# A helical minibinder against a metal-binding protein from Pseudomonadota

The starting design is a 64-residue minibinder, and its target is a metal-binding protein from Pseudomonadota, possibly a single domain of it. Every structure and outcome described here comes from model prediction, and none from experiment.

Target sequence: MSTEILVCVLCRPADLPREHPRPGRALLEAVENMALRDGLSFPIRAVECMSGCNRHCTVSLQAHEKFTYMFGDLAADETSAEQILVCAQLHQNSADGLISRDLRPERLRQGILARIPSISLKPIG

Starting binder sequence: SMSIAEQLGKMYEEDPKRRLAILFAMYEVGKSDPEVREEMKKLADKIENEAYKNLAKANLKALD

Computed backbone of the complex, before any changes:
Amino acid sequence: MSTEILVCVLCRPADLPREHPRPGRALLEAVENMALRDGLSFPIRAVECMSGCNRHCTVSLQAHEKFTYMFGDLAADETSAEQILVCAQLHQNSADGLISRDLRPERLRQGILARIPSISLKPIG
Amino acid sequence: SMSIAEQLGKMYEEDPKRRLAILFAMYEVGKSDPEVREEMKKLADKIENEAYKNLAKANLKALD
């Protein structure tokens, strides 16, 4: 099942000049450009606020029947974009979407804002 | 001529900007090609980038 990458595009530091792109928009573009350049087919979606504005930039990884992760404190640069795409591949290859801390790229180890179970499963006890 | 496994390994070494894509391709081809899985094992031991090393190892485990 393909992992979807959600990037929050609305949060802006109060002191950012108007002519500069919002950090989340810049991060979205970096992820999209790197995925296109490298032929990676993850769905990537711009989303409005995920309530992580004080920990921007924020990104979520989700897929049907997998845990959803929300990460914060990411930067609008190629290093964060690269590590998001690495983590998206880890998430896609994980049956339940869980990714151990040691496997996650450095910027995605700390700063988990949420880890949410899938909406549809009722375990048989 | 080189096998697909040798080609992917060479591409990984020669194109630093495409290393993530090459690891993805090795995972996909490795589903059905044991030689590519063996190349991934050799490559994982040599990778210095921690994130790519961990990804290669996780991808190998996923193919077990």

The binder rests on the target mainly through its second and fourth helices. In the loop before helix 2, binder K17 and R18 form hydrogen bonds with target R37, and R18 also makes a salt bridge with target D38. Along helix 2, binder L20 lies against target L40, L85 and V86, binder A21 against D38, binder F24 against L40 and Q89, and binder Y27 against N93.

Helix 4 covers the neighboring surface. Binder E50 pairs with target R109, and binder A51 meets target P105. Binder Y52 hydrogen-bonds to target E82 and leans on both E82 and V86, while binder N54 bonds to the backbone of target D102 and rests on L103. Binder L55 sits on target V86, Q89 and L90, and binder N59 hydrogen-bonds to target N93.

Each variant carries one edit to the binder and is compared with the template, meaning the best design up to that point.

## L23D

As far as binding the target goes, L23D is predicted to be strongly detrimental. Binder L23, in helix 2, only grazes target Q89, yet with aspartate in its place the model finds no reliable pose. So light a contact does not explain the loss. Aspartate is charged and a poor helix former, so the damage may be to the binder's own structure. The starting design remains the template.

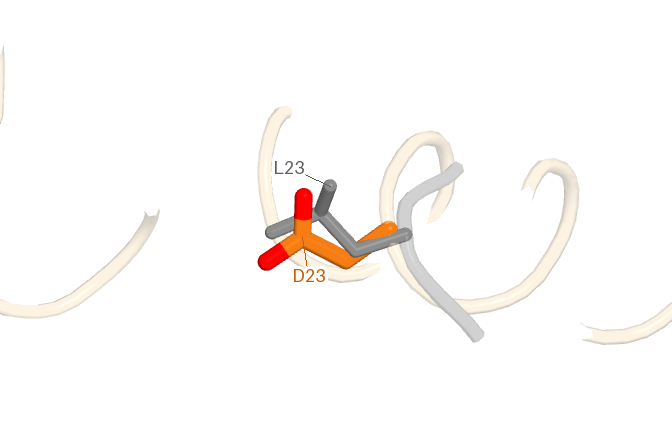
The L23D site, with no target residue near enough to draw; close-ups show the old side chain in gray, the new one in orange and target residues in blue. Throughout, dashed lines are the polar contacts of just the one model drawn; the text follows the consensus of the predictions, so the two can differ.

## A58R

A58R likely makes a far poorer binder than the template. Binder A58 sits in helix 4, its methyl group just brushing target L90. The arginine variant cannot be placed on the target with confidence. A long, charged side chain probably has too little room here, and a leucine offers its charge no partner. The edit is dropped.

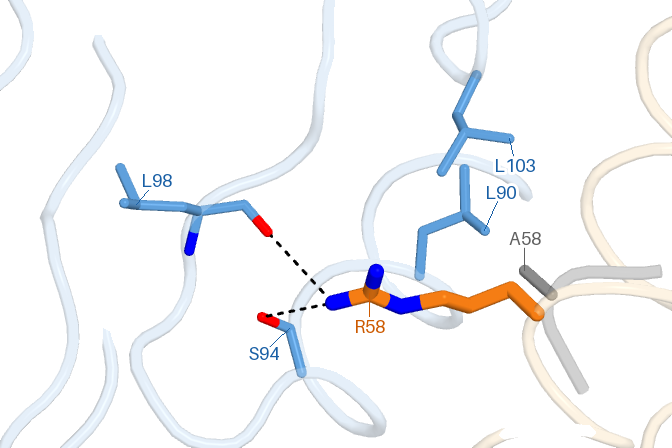
A58R beside target L90, S94, L98 and L103.

## L20T

With L20T, predicted binding drops sharply. Binder L20, in helix 2, covers the nonpolar patch of target L40, L85 and V86, and the threonine variant has no dependable pose. Threonine is shorter, partly polar and less comfortable in a helix, and any of these could make it a poor substitute on such a surface. Leucine stays.

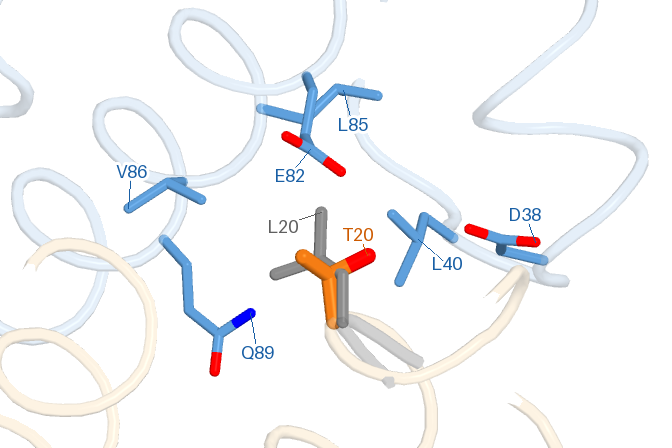
L20T, with the variant laid onto the earlier design's pose, near target D38, L40, E82, L85, V86 and Q89.

## A21G

The modeled complex suggests that A21G greatly tightens binding relative to the template. Binder A21 presses against target D38, whereas glycine makes only glancing contact with D38 and L40. No new bond accounts for the gain. One reading is that the methyl group crowds the aspartate, and removing it lets helix 2 settle more comfortably, despite glycine's usual cost to helix stability. This variant becomes the template.

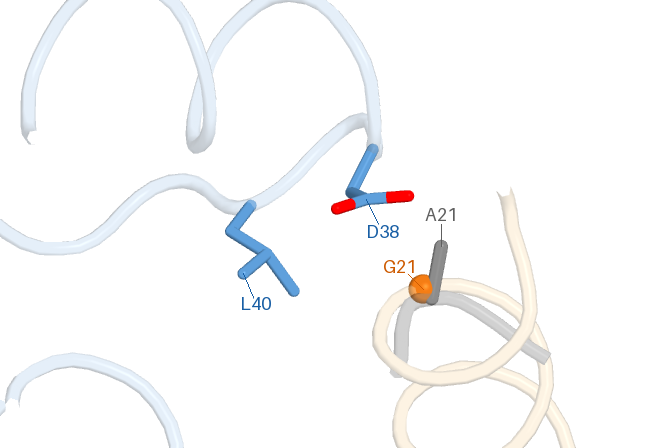
A21G next to target D38 and L40.

## N54Y

N54Y is computed to be highly detrimental to binding. Binder N54, in helix 4, hydrogen-bonds to the backbone of target D102 and lies against L103. With tyrosine, no convincing complex emerges. A compact amide can approach a backbone closely, and a large aromatic ring probably cannot fit the same space. The template keeps its asparagine.

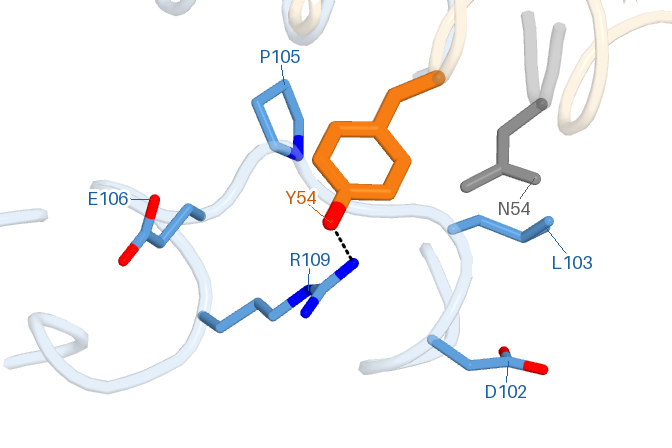
N54Y among target D102, L103, P105, E106 and R109.

## A51M

A51M is predicted to give a better binder than the template. Binder A51 reaches only target P105, while methionine retains that contact and extends to E82, Q83 and V86. Binder Y52 no longer leans on E82, but the net result is favorable. The flexible, nonpolar chain appears to fill space that alanine leaves open, covering valine, proline and the aliphatic parts of the polar side chains. The edit joins A21G in the template.

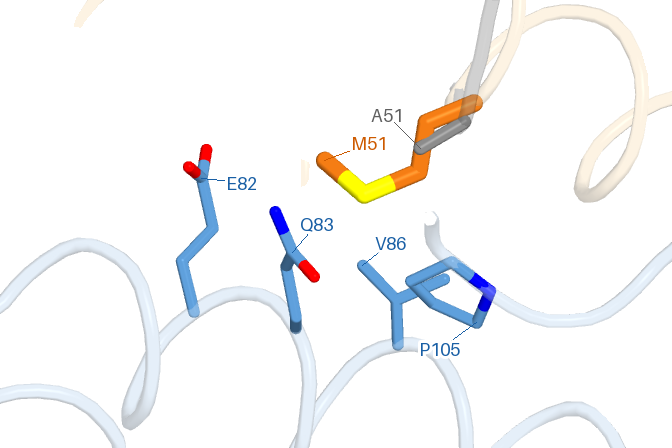
A51M with target E82, Q83, V86 and P105.

## A58S

On introducing A58S, binding rises according to the model. Alanine offers only a faint touch on target L90, but serine hydrogen-bonds to target N93 through both side-chain and backbone interactions. The hydroxyl seems to supply a partner for the asparagine while adding very little bulk.

Other contacts adjust as well. Binder Y52 returns to target E82, and binder N59 now rests against Q89, while binder L20 draws away from L40, L85 and V86. The template now carries A21G+A51M+A58S.

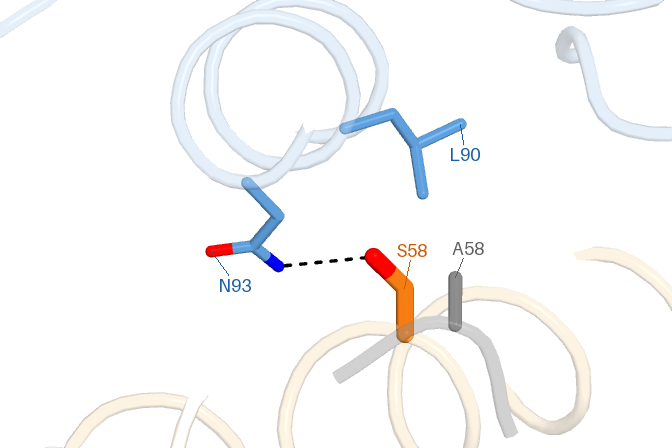
A58S alongside target L90 and N93.

## L20G

The modeled complex indicates that L20G loosens binding. In the present template, binder L20 only skims target M34, D38, E82 and V86, and glycine is left with a light touch on Q89. Binder N54 regains its bond to the backbone of target D102, but Y52 loses its seat on E82, S58 its backbone bond to N93, and N59 its bond to Q89.

Both threonine and glycine thus fall short of leucine, although in different templates. Leucine may help shape and position helix 2 even when its direct contacts are slight, and it is retained.

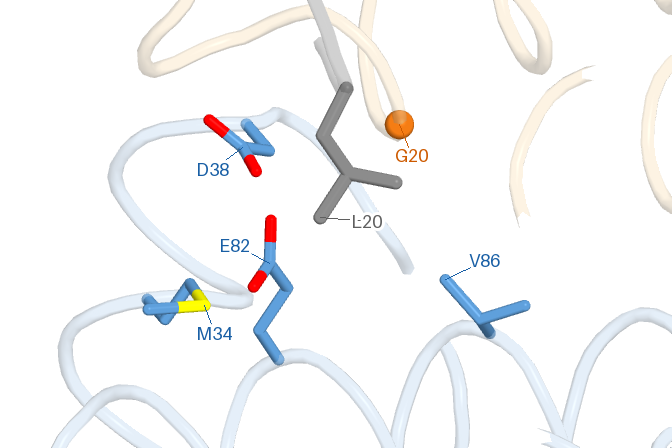
L20G near target M34, D38, E82 and V86.

## S58L

For target binding, S58L is expected to be severely detrimental. Leucine exchanges the serine's hydrogen bonds to target N93 for nonpolar contact with L90 and L103. Binder K17 recovers its backbone bond to target R37 and binder L20 returns to L40 and L85, while N59 stops resting on Q89.

The added hydrophobic contact does not compensate. Since arginine also fares much worse than alanine, the likeliest interpretation is that this position needs a small side chain, preferably one that can bond to N93. Serine stays.

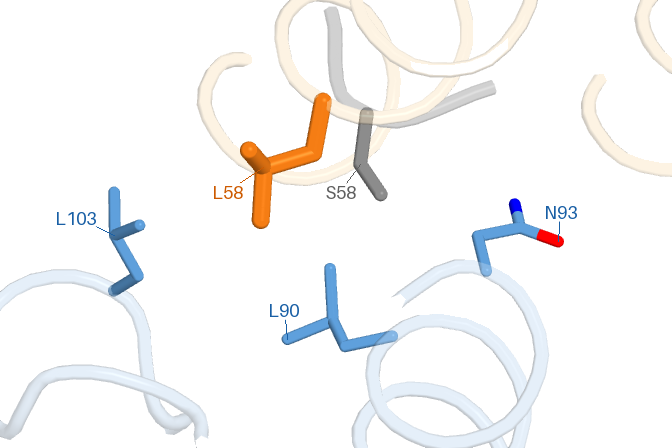
S58L with target L90, N93 and L103.

## F24I

F24I is likely on par with the template as a binder. Binder F24 lies against target L40, F42 and Q89, and isoleucine meets the same residues. Nearby, binder L20 resumes contact with target L40, L85 and V86. The patch seems to accept a sizable nonpolar side chain whether or not it is aromatic. With no clear gain, the template keeps phenylalanine.

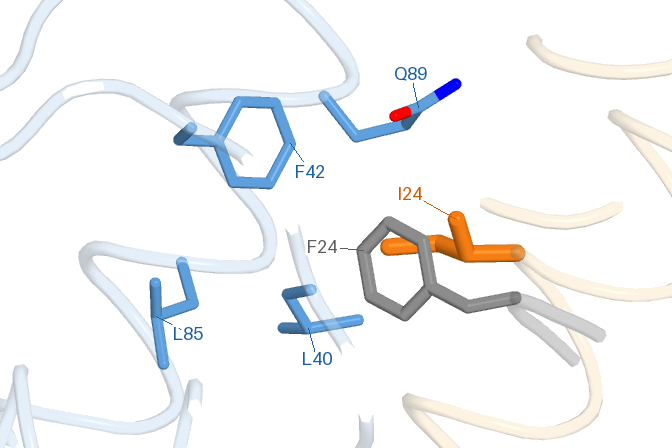
F24I against target L40, F42, L85 and Q89.

## K57L

With K57L, predicted binding holds steady. Binder position 57 belongs to helix 4, but neither lysine nor leucine makes lasting contact with the target. Both residues suit a helix, and the loss of charge presumably matters little away from the interface. The edit is not carried forward.

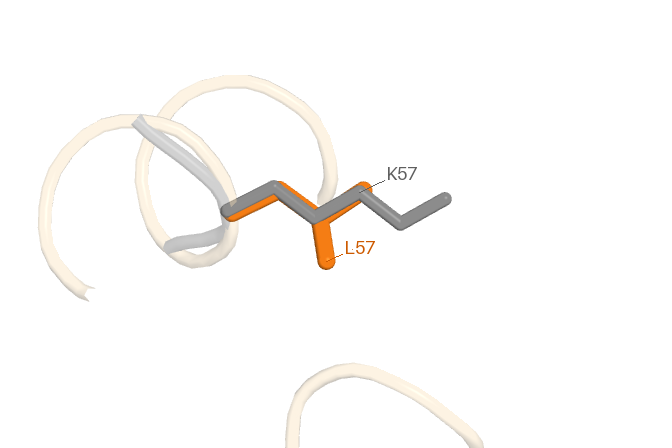
The K57L site, where no target residue is close enough to draw.

## E50D

The model suggests that E50D leaves binding essentially unchanged. Binder E50 forms a salt bridge with target R109, whereas aspartate, shorter by a methylene group, holds no stable contact. The bridge therefore appears to contribute little, as is common for ion pairs that compete with surrounding water. Glutamate remains in the template.

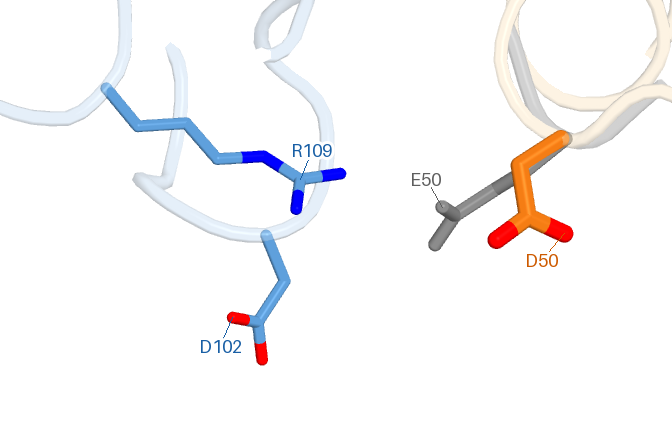
E50D near target D102 and R109.

## A62L

A62L is predicted to be detrimental to binding. Binder A62, toward the end of helix 4, rests on target N93, and leucine does the same. Binder R18 gains contact with target R37, and binder N54 bonds to the backbone of D102. However, S58 loses its backbone bond to N93, and N59 no longer lies against Q89. The larger side chain may prop this end of the helix away from its polar partners. Alanine is kept.

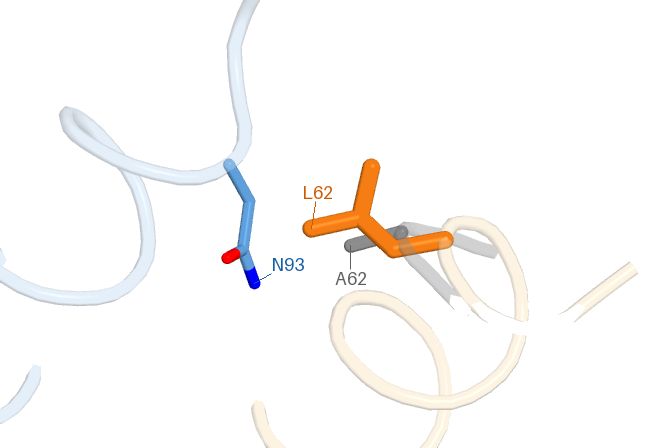
A62L beside target N93.

## M51E

M51E likely yields a much poorer binder than the template. Binder M51 spans target E82, Q83, V86 and P105, but glutamate keeps no steady hold on the target. The pose shifts, and binder S58 loses its backbone bond to target N93. Glutamate is close to methionine in length, which points to charge as the problem: a carboxylate would be costly to bury against valine and proline, and repelled by target E82. The edit is discarded.

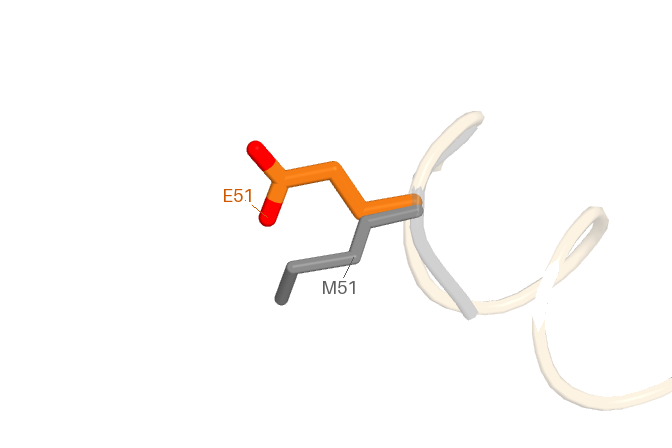
M51E, with the old binder laid onto the new pose and no target residue near enough to draw.

## E50A

On making E50A, binding stays about level in the model. Alanine gives up the salt bridge between binder E50 and target R109 and forms no lasting contact of its own. This extends the E50D result, since even removing the negative charge has no evident cost. The template is unchanged.

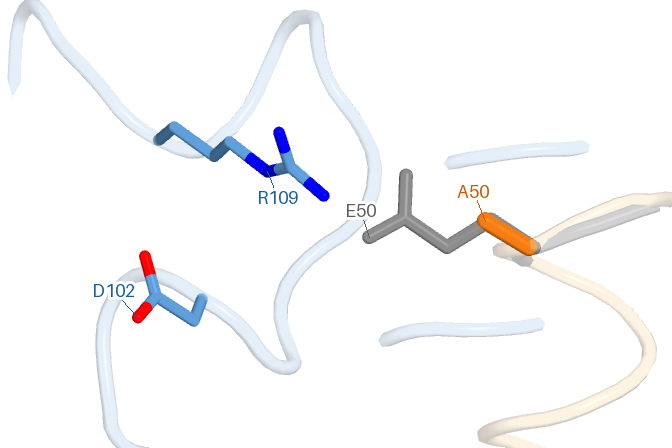
E50A in the vicinity of target D102 and R109.

## M51L

The modeled complex implies that M51L neither tightens nor loosens binding appreciably. Leucine covers target E82, Q83, V86 and P105 just as methionine does. Elsewhere, binder L20 gains contact with target M34, and binder N54 leaves L103. Taken with alanine and glutamate, this suggests that the site rewards nonpolar bulk and has no special need for sulfur. Methionine stays.

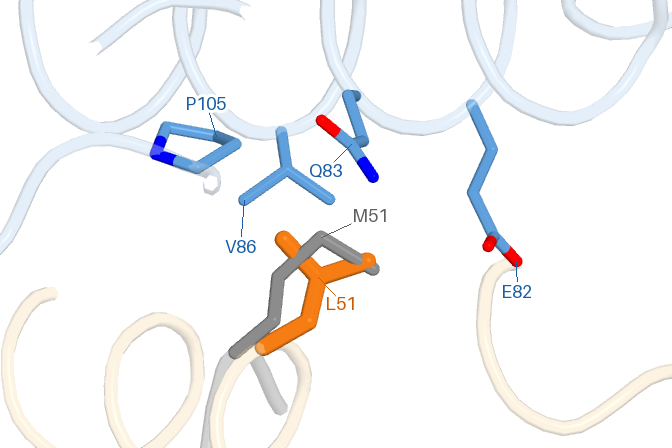
M51L among target E82, Q83, V86 and P105.

## N59P

In terms of binding, N59P is computed to be strongly detrimental. Binder N59 hydrogen-bonds to target Q89 and N93 and lies against Q89, while proline hardly reaches N93. Binder S58 also loses its backbone bond to N93, although N54 regains its bond to the backbone of D102. Proline removes the side-chain amide and, lacking a backbone NH, probably distorts helix 4. This variant cannot separate the two effects, and it is not adopted.

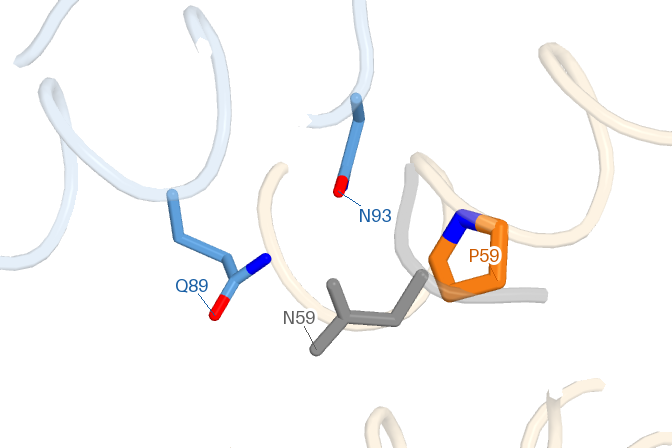
N59P with target Q89 and N93.

## E48D

E48D likely gives a binder comparable to the template. Binder E48 lies in the loop before helix 4, and neither it nor aspartate keeps steady contact with the target. Shortening the side chain while preserving its charge appears harmless here. Glutamate is retained.

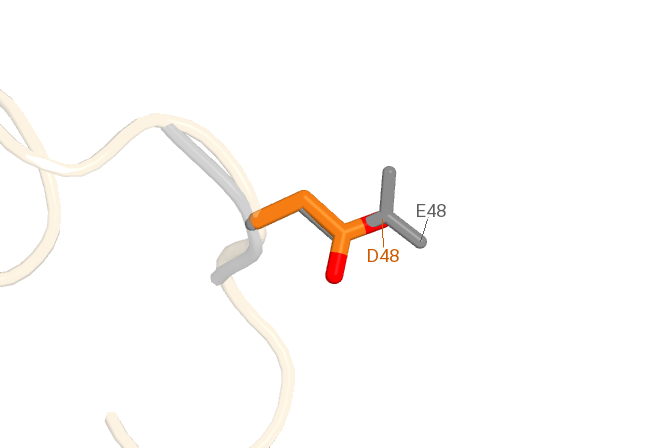
The E48D site, with no target residue within drawing range.

## The resulting design

The best design overall is A21G+A51M+A58S. It is predicted to bind far better than the starting design, and its interface is modeled with confidence.

Final binder sequence: SMSIAEQLGKMYEEDPKRRLGILFAMYEVGKSDPEVREEMKKLADKIENEMYKNLAKSNLKALD

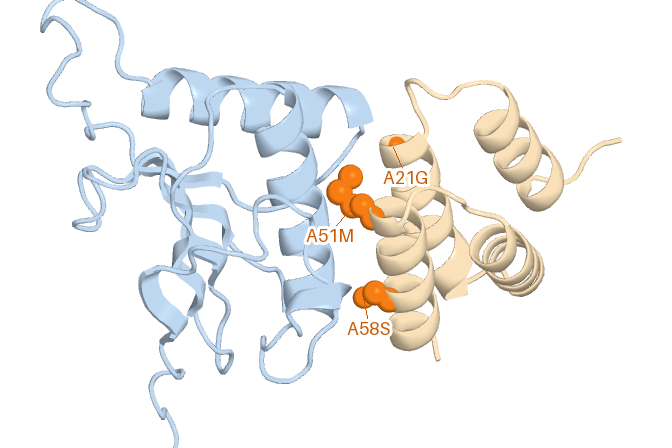
The whole final complex, with the target in pale blue, the binder in pale orange and the side chains that differ from the start as orange spheres.

## What the target asks of a binder

The predictions favor an interface carried mainly by binder helix 4, laid along the target helix that runs through E82 and N93. At one end, binder position 51 needs a substantial nonpolar side chain, methionine or leucine, to cover target E82, Q83, V86 and P105. Binder Y52 and L55 add contacts with E82, V86 and Q89, though neither was varied. At the other end, the favored residues are compact: serine at 58 and asparagine at 59 to hydrogen-bond with target N93 and Q89, and alanine at 62. Asparagine is also preferred to tyrosine at 54, beside target L103.

On binder helix 2, the predictions favor phenylalanine or isoleucine at 24, over target L40 and F42, and glycine at 21, next to target D38. Leucine is worth keeping at 20 and 23 despite their light contacts. Binder positions 48, 50 and 57 tolerate the substitutions examined, and the salt bridge to target R109 appears dispensable.

The changes to avoid, by the same predictions, are negative charge at binder positions 23 and 51, large side chains at 54, 58 and 62, threonine or glycine at 20, and proline at 59.